# Reading one face of an archaeal protein, one binder edit at a time

The surface covered here belongs to a Formylmethanofuran dehydrogenase subunit E family protein from unclassified Methanomassiliicoccales. It combines a stretch around Pro14, Pro15 and Glu16, a helix running from Tyr35 to Ser43, and a patch from Phe129 to Met133. Greasy side chains such as Leu39 and Phe40 sit close to charged ones such as Glu16, Arg36 and Arg130.

Target sequence: MSARSSRIVHSEIPPELKALSSFHGHLGPYVVVGYRMGLFARSELKGKMKATVYTGLRPPVSCIVDGIQFSSGCTLGKGNIQVLDGNMARVVFTSEDEEMVMDLRTTVRNDIESQMTKETEEHLAMSIFRAHMNDLFDIRRAKKANAQRSMTSQ

The binder is a 93-residue helical minibinder. Its helix 4 and helix 5 supply much of the contact, and helix 3 reaches Pro15 and Glu16.

Starting binder sequence: MARRRSREERRAFRRLRRAAERLMRRIRRRDPELYRAAFERMDDADKLFTAMLIALRNDDYLDDEFRDARREFFRLYVNNPGGLYDAFRELAR

Backbone model:
């Protein structure tokens, strides 16, 4: 019989990701993508915001929706999130004066989908958590036509 | 440069660690049974990190002395949460 050193490999999952996993049911890369998206929007946008998520409702990419709900406060129950078809890892956040579009970079998505198994999903989740924002997302922001009245006296 | 930014991050982290320690003492003082049940089993790095995340979500533990620390923690966490977590673990040893 093989006598292996049974050192416990500490999976150092931060407490915040344990809470996310408890909410979502498991810890995979796409729920962490959504978590990072919602955090960034909350840090950058002021006031009430709404989210439009273009993932559709089919896993695994739709797990982004749960991450966004967890971190952004945009939830189905509050009526400030909607999910549209598209099979895109994309969200649009809107506030009173600003629109923000976040896309997961195609290279990151391809890496996830080429490596994902039940055995690797938690490791992939941790890699998404550890990545810098600029390595994960393409982000576009635009001020809405806010106080600009239509000045046409035509 | 990256090395200079790293030094600024380390100084900011030391300020955050001190704020987290004060917050943790406040939680322990105000609710020692919650502290024992929830935090005592965590290692020191996880305690400090979790205390700052609680502060991010809850106004119950905040007053003026924690406001700047919360704002700084949130900004660092949003952009590089893994790096911030690793820094807490390194400096908590």
């Amino acid at each position: 019989m093989s006598a292996r050193s049974s050192r416990i490999v500490h999976s150092e999952i931060p407490p915040e990701l344990k809470a996310l996993s408890s909410f979502h049911g498991h810890l995979g890369p796409y729920v962490v993508v959504g978590y990072r998206m919602g955090l960034f929007a909350r840090s950058e946008l002021k006031g009430k915001m709404k989210a439009t998520v273009y993932t559709g409702l089919r896993p695994p990419v739709s797990c982004i929706v749960d991450g966004i709900q967890f971190s952004s406060g945009c939830t189905l129950g509050k009526g400030n999130i909607q999910v549209l078809d598209g099979n895109m890892a994309r969200v649009v956040f809107t506030s009173e004066d600003e629109e923000m579009v976040m896309d997961l970079r195609t290279t990151v998505r391809n890496d996830i989908e080429s490596q994902m198994t039940k055995e690797t999903e938690e490791h992939l989740a941790m890699s998404i958590f550890r990545a810098h924002m600029n390595d994960l997302f393409d982000i576009r922001r635009a001020k809405k036509a806010n106080a600009q009245r239509s000045m046409t006296s035509q | 440069m990256a090395r200079r930014r790293s030094r600024e991050e380390r100084r900011a982290f030391r300020r955050l660690r001190r704020a987290a320690e004060r917050l943790m003492r406040r939680i322990r003082r105000r609710d020692p049974e919650l502290y024992r049940a929830a935090f005592e089993r965590m290692d020191d790095a996880d305690k400090l990190f979790t205390a700052m995340l609680i502060a991010l979500r809850n106004d119950d533990y905040l007053d003026d002395e924690f406001r700047d620390a919360r704002r700084e923690f949130f900004r660092l966490y949003v952009n590089n949460p893994g790096g911030l977590y690793d820094a807490f673990r390194e400096l908590a040893r």

The structures and the binding outcomes below are all computed estimates; nothing here has been measured. Each variant is compared with the template, meaning the best design so far, which at first is the starting binder.

## 1. Aspartate in place of Tyr77

Following aspartate in place of Tyr77, the target is predicted to be bound worse than by the template. Tyr77 sits on the binder's helix 4, where it hydrogen-bonds to target Tyr35 and rests against Tyr35, Leu39 and Phe129. The model cannot place Asp77 reliably. A likely reason is that aspartate is small and has no aromatic ring to cover those neighbors. The template stays as it was.

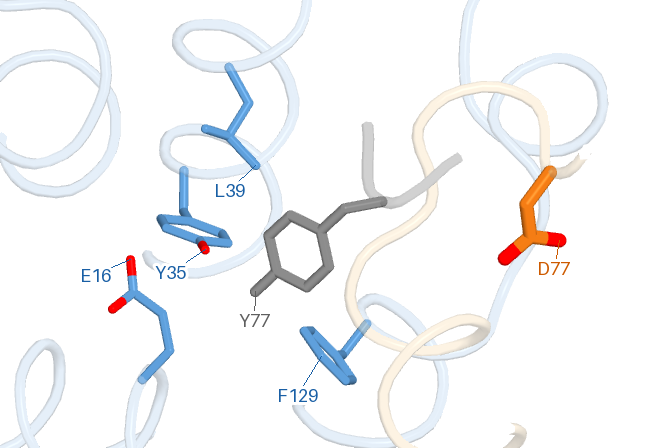
Aspartate in place of Tyr77, laid onto the earlier pose, with the old side chain gray, the new one orange and target residues Glu16, Tyr35, Leu39 and Phe129 blue. Throughout, dashed lines are the polar contacts of just the one model drawn; some don't hold up in repeat predictions, and the text doesn't count them.

## 2. Leucine in place of Phe74, with isoleucine in place of Val78

The variant with leucine in place of Phe74 and isoleucine in place of Val78 is thought to leave this binder better able to bind the target. Both residues are on helix 4. Phe74 touches target Arg42 and Ser43, while Leu74 keeps only Ser43. Val78 already packs against Leu39, Phe40 and Ser43; Ile78 keeps all three and adds a backbone hydrogen bond to Arg36. Isoleucine's slightly larger greasy side chain probably suits Leu39 and Phe40, though the two edits came together and their shares can't be separated. Elsewhere, the binder's Gly82 gains a backbone hydrogen bond with Phe129, and Asn80 loses its packing on His132. Both edits enter the template.

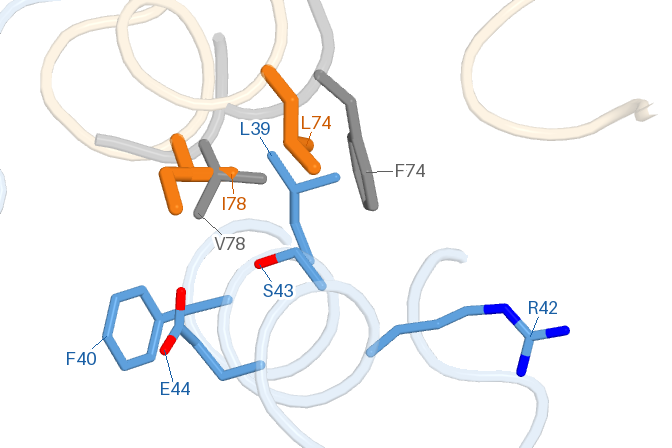
Isoleucine in place of Val78 and leucine in place of Phe74, near target Leu39, Phe40, Arg42, Ser43 and Glu44.

## 3. Histidine in place of Ile78, with serine in place of Asn79

If the binder is given histidine in place of Ile78 and serine in place of Asn79, it will likely bind the target much worse. Ile78 lies against Leu39, Phe40 and Ser43. Next to it, Asn79 packs on His132 and makes backbone hydrogen bonds to Arg36 and Met133. Neither replacement settles into a dependable position. Histidine is more polar than isoleucine, which may fit poorly beside Leu39 and Phe40, but serine's share is unknown. The template is unchanged.

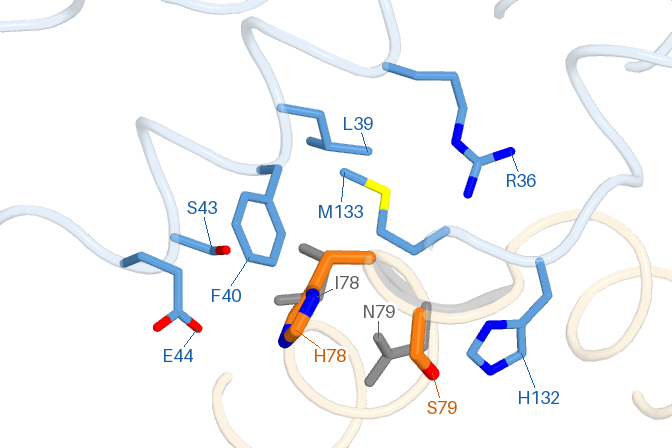
Histidine in place of Ile78 and serine in place of Asn79, with target Arg36, Leu39, Phe40, Ser43, Glu44, His132 and Met133.

## 4. Serine in place of Gly83

Mutant serine in place of Gly83; predicted target binding preserved. Gly83 is on helix 5 and has no lasting contact with the target, and Ser83 has none either. That fits the flat result. The binder's Asn80 regains its packing on target His132, with no clear benefit overall. The edit is not carried forward.

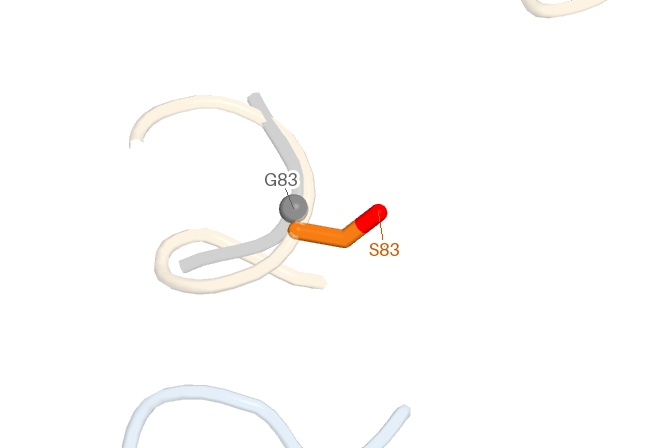
Serine in place of Gly83, with no target residue close enough to be drawn.

## 5. Glutamate in place of Asn80

The short version for glutamate in place of Asn80: likely much worse binding. Asn80 occupies the loop between helices 4 and 5, making only light contact with target Arg36, Phe129, Arg130, Ala131 and His132. Glu80 has no trustworthy placement. Its negative charge might have been expected to suit the two arginines, so charge is a poor explanation. The longer side chain may simply be too large for a spot with so many neighbors. Asn80 stays in the template.

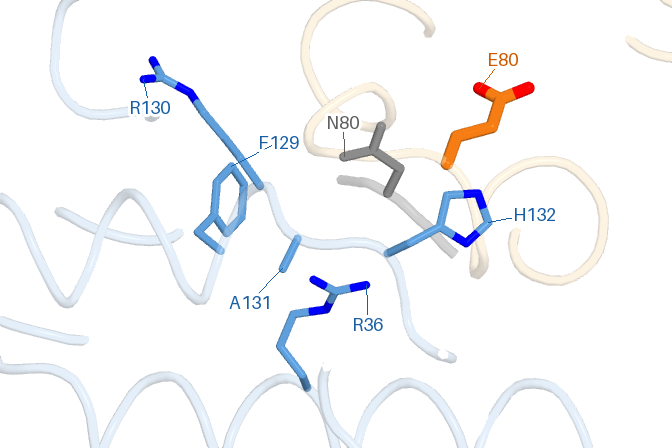
Glutamate in place of Asn80, surrounded by target Arg36, Phe129, Arg130, Ala131 and His132.

## 6. Lysine in place of Thr50, with glutamine in place of Asp86

The model suggests that lysine in place of Thr50 and glutamine in place of Asp86 leave affinity for the target far lower than before. Thr50, on helix 3, only grazes target Pro15. Asp86, on helix 5, forms a salt bridge with target Arg130. Glutamine is neutral and cannot keep that salt bridge, a plausible part of the loss. Lysine changed at the same time, so the blame can't be assigned. Neither edit is kept.

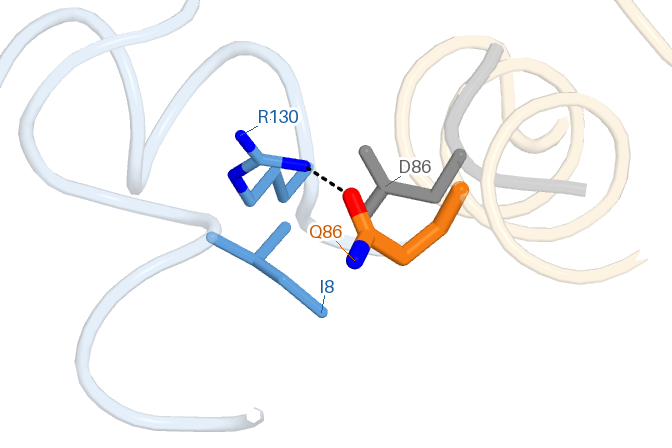
Glutamine in place of Asp86, with target Ile8 and Arg130.

## 7. Leucine in place of Tyr77, with phenylalanine in place of Gly82

Following leucine in place of Tyr77 and phenylalanine in place of Gly82, the target is predicted to be bound far worse than by the template. Tyr77 now packs on target Leu39 and hydrogen-bonds to Tyr35. Gly82, at helix 5, shares a backbone hydrogen bond with Phe129. Both new side chains are left without a clear position. Leucine is greasy enough for Leu39 but cannot replace tyrosine's side-chain hydrogen bond, and phenylalanine adds bulk where there was none. Either could matter. The template stands.

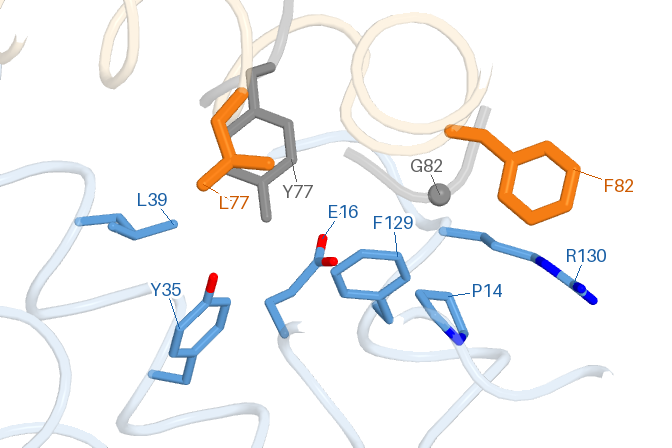
Leucine in place of Tyr77 and phenylalanine in place of Gly82, with target Pro14, Glu16, Tyr35, Leu39, Phe129 and Arg130.

## 8. Methionine in place of Tyr77, with isoleucine in place of Tyr85

The variant with methionine in place of Tyr77 and isoleucine in place of Tyr85 is thought to leave this binder much less able to bind the target. Tyr77 contacts Tyr35 and Leu39, while Tyr85, on helix 5, packs against target Pro14. The modelled contacts of both replacements are too uncertain to read. Both edits remove an aromatic ring and its hydroxyl, which may be what hurts, but the pair does not show which site matters more. Both tyrosines remain.

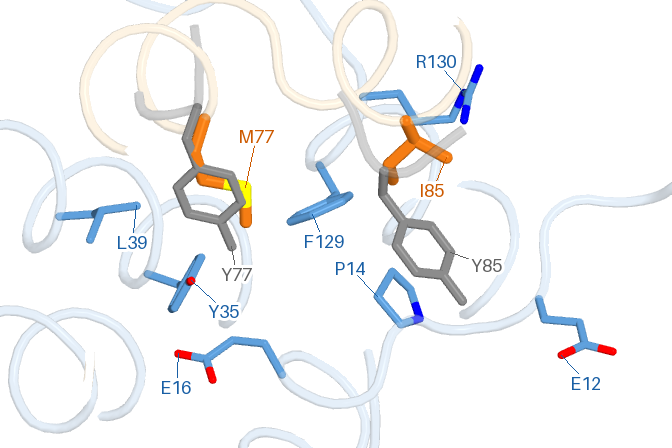
Methionine in place of Tyr77 and isoleucine in place of Tyr85, with target Glu12, Pro14, Glu16, Tyr35, Leu39, Phe129 and Arg130.

## 9. Arginine in place of Pro81, with phenylalanine in place of Tyr85

If the binder is given arginine in place of Pro81 and phenylalanine in place of Tyr85, it will likely bind the target much worse. Pro81, at helix 5, packs on target Arg36 and Phe129; Tyr85 packs on Pro14. No reliable contacts emerge for either new residue. Arginine is much larger than proline, which may disturb a close fit. Phenylalanine keeps the ring, so its part in the loss is harder to judge. The template does not change.

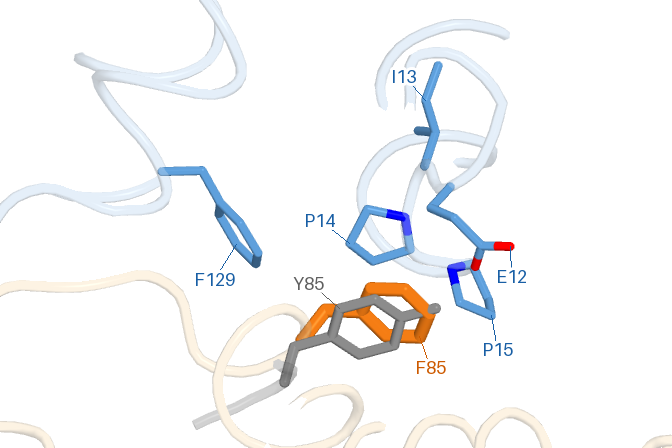
Phenylalanine in place of Tyr85, laid onto the earlier pose, with target Glu12, Ile13, Pro14, Pro15 and Phe129.

## 10. Glutamate in place of Ala2, with lysine in place of Asn79

Mutant glutamate in place of Ala2 and lysine in place of Asn79; predicted target binding preserved. Residue 2 lies in a loop and has no steady target contact before or after. Lys79 gives up the packing on His132 but keeps the backbone hydrogen bonds to Arg36 and Met133. Those bonds do not depend directly on the side chain, which may be why the change is tolerated. With no clear gain, neither edit is carried forward.

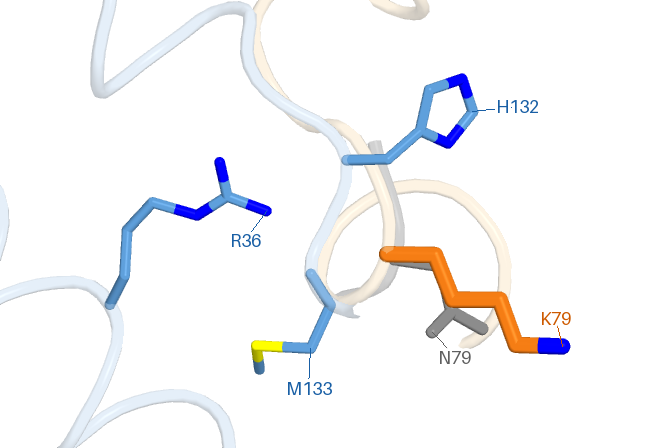
Lysine in place of Asn79, with target Arg36, His132 and Met133.

## 11. Tryptophan in place of Ile78 and of Pro81

The short version for tryptophan in place of Ile78 and tryptophan in place of Pro81: likely much worse binding. Ile78 packs on Leu39, Phe40 and Ser43, and Pro81 on Arg36 and Phe129. Neither tryptophan finds a convincing place. Both are far larger than the residues they replace, so crowding is a reasonable guess, though the pair hides which one does more harm. Ile78 and Pro81 stay.

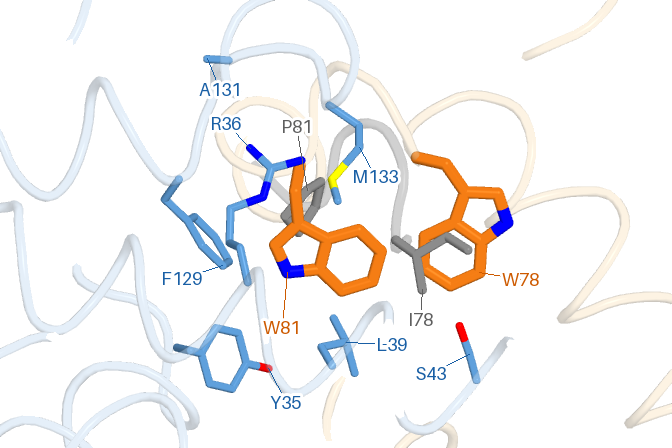
Tryptophan in place of Ile78 and of Pro81, laid onto the earlier pose, with target Tyr35, Arg36, Leu39, Ser43, Phe129, Ala131 and Met133.

## 12. Glutamine in place of Asn80, with tyrosine in place of Arg89

The model suggests that glutamine in place of Asn80 and tyrosine in place of Arg89 leave affinity for the target far lower than before. Asn80 lightly touches the Phe129 to His132 stretch and Arg36. Arg89, on helix 5, forms a salt bridge with target Glu12 that tyrosine cannot make. Glutamine keeps asparagine's chemistry but is longer, so size again may count at position 80. The lost salt bridge could contribute as well. The template is kept.

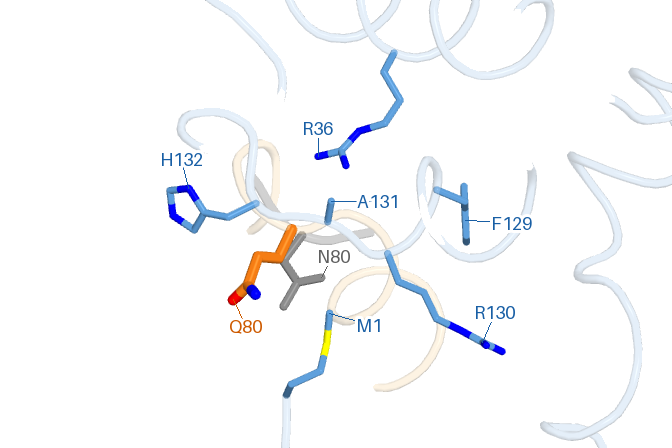
Glutamine in place of Asn80, with target Met1, Arg36, Phe129, Arg130, Ala131 and His132.

## 13. Alanine in place of Leu34, with isoleucine in place of Leu56

Following alanine in place of Leu34 and isoleucine in place of Leu56, the target is predicted to be bound better than by the template. Leu34 is on helix 2 and Leu56 on helix 3. Neither has a steady contact with the target, and neither do their replacements. The contacts therefore leave the gain unexplained. Both edits join the template.

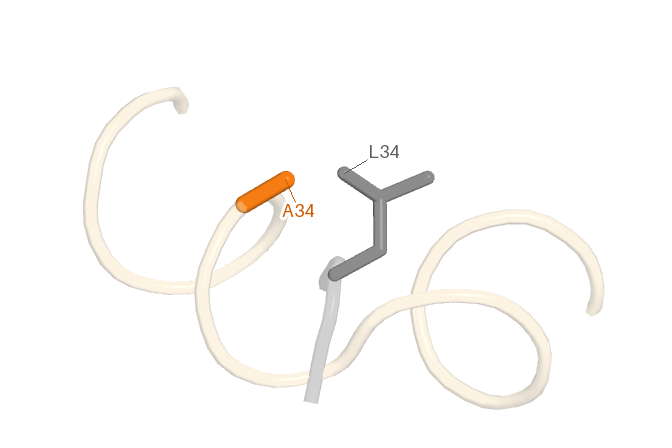
Alanine in place of Leu34, with no target residue close enough to be drawn.

## 14. Tryptophan in place of Phe49

The variant with tryptophan in place of Phe49 is thought to leave this binder better able to bind the target. Phe49, on helix 3, makes no steady target contact. Trp49 packs on target Pro15 and Glu16 and hydrogen-bonds to Glu16. Tryptophan offers a larger aromatic surface and a side chain able to hydrogen-bond, which phenylalanine lacks; that probably explains the gain. The binder's Tyr77 also comes to rest on Glu16. The edit is carried forward.

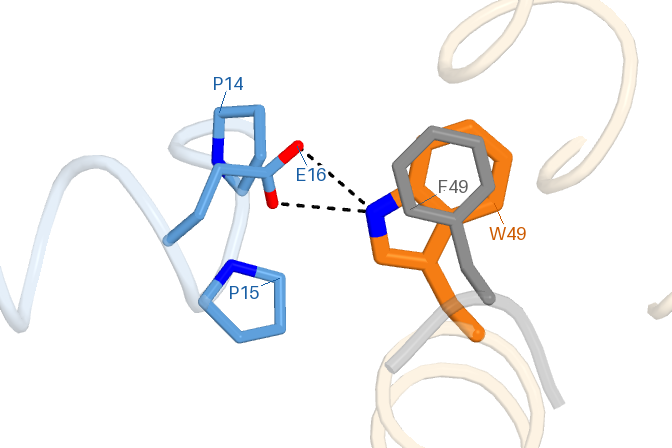
Tryptophan in place of Phe49, with target Pro14, Pro15 and Glu16.

## 15. Threonine in place of Arg5, with aspartate in place of Glu90

If the binder is given threonine in place of Arg5 and aspartate in place of Glu90, it will likely bind the target better. Residue 5 is in a loop and residue 90 on helix 5. Neither position holds a steady target contact before or after, so the interface offers no explanation. Both edits are kept.

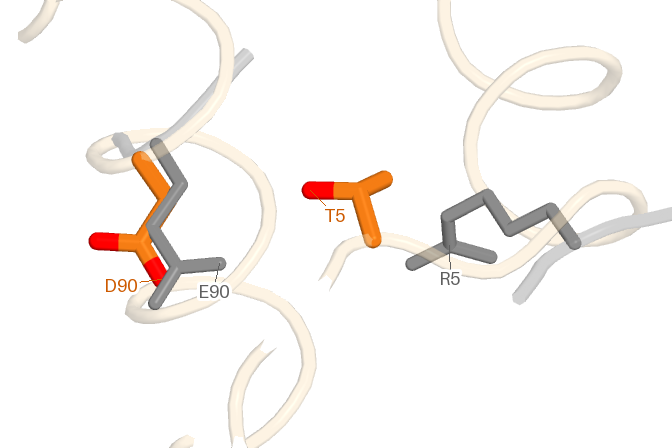
Threonine in place of Arg5 and aspartate in place of Glu90, with the old binder laid onto the new pose and no target residue close enough to be drawn.

## The best design

The last variant is the best overall, and it is predicted to bind far better than the starting binder.

Final binder sequence: MARRTSREERRAFRRLRRAAERLMRRIRRRDPEAYRAAFERMDDADKLWTAMLIAIRNDDYLDDEFRDARREFLRLYINNPGGLYDAFRDLAR

In its model, Tyr77 hydrogen-bonds to both Glu16 and Tyr35, and Asn80 hydrogen-bonds to His132.

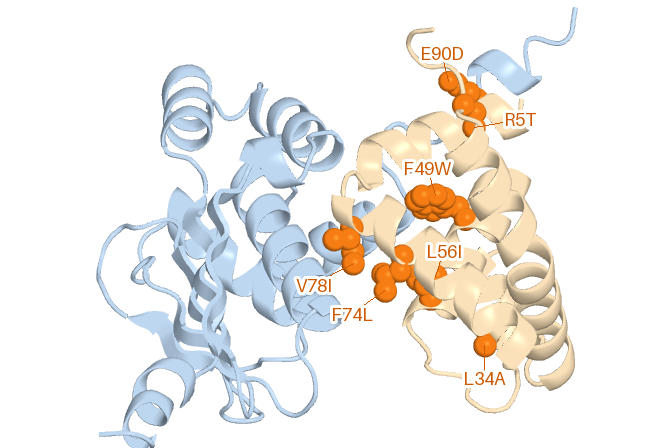
The whole final complex, with the target pale blue, the binder pale orange and the side chains that differ from the start as orange spheres.

## What this target wants from a binder

The predictions favor an aromatic residue that can also hydrogen-bond at positions 49 and 77, close to the target's Glu16. At 77, aspartate alone weakens the prediction, and leucine and methionine fail in company with other edits. Position 78 favors a mid-sized greasy side chain against Leu39 and Phe40: isoleucine does well, while histidine and tryptophan appear only in losing pairs.

Around the Phe129 to Met133 patch, compactness seems to help. Asparagine is the safest choice at 80, since glutamate fails alone and glutamine fails in a pair. Proline at 81 and glycine at 82 are also best kept, though the evidence there comes only from paired edits. Position 79 works mainly through its backbone and accepts lysine; serine was tried only beside a risky change at 78.

An acid at 86 to meet Arg130 and a tyrosine at 85 near Pro14 look worth keeping, again with the doubt that paired edits bring. Avoid bulk at the tight positions and the loss of tyrosine at 77. Some predicted gains come from residues that never touch the target, so the interface alone does not tell the whole story.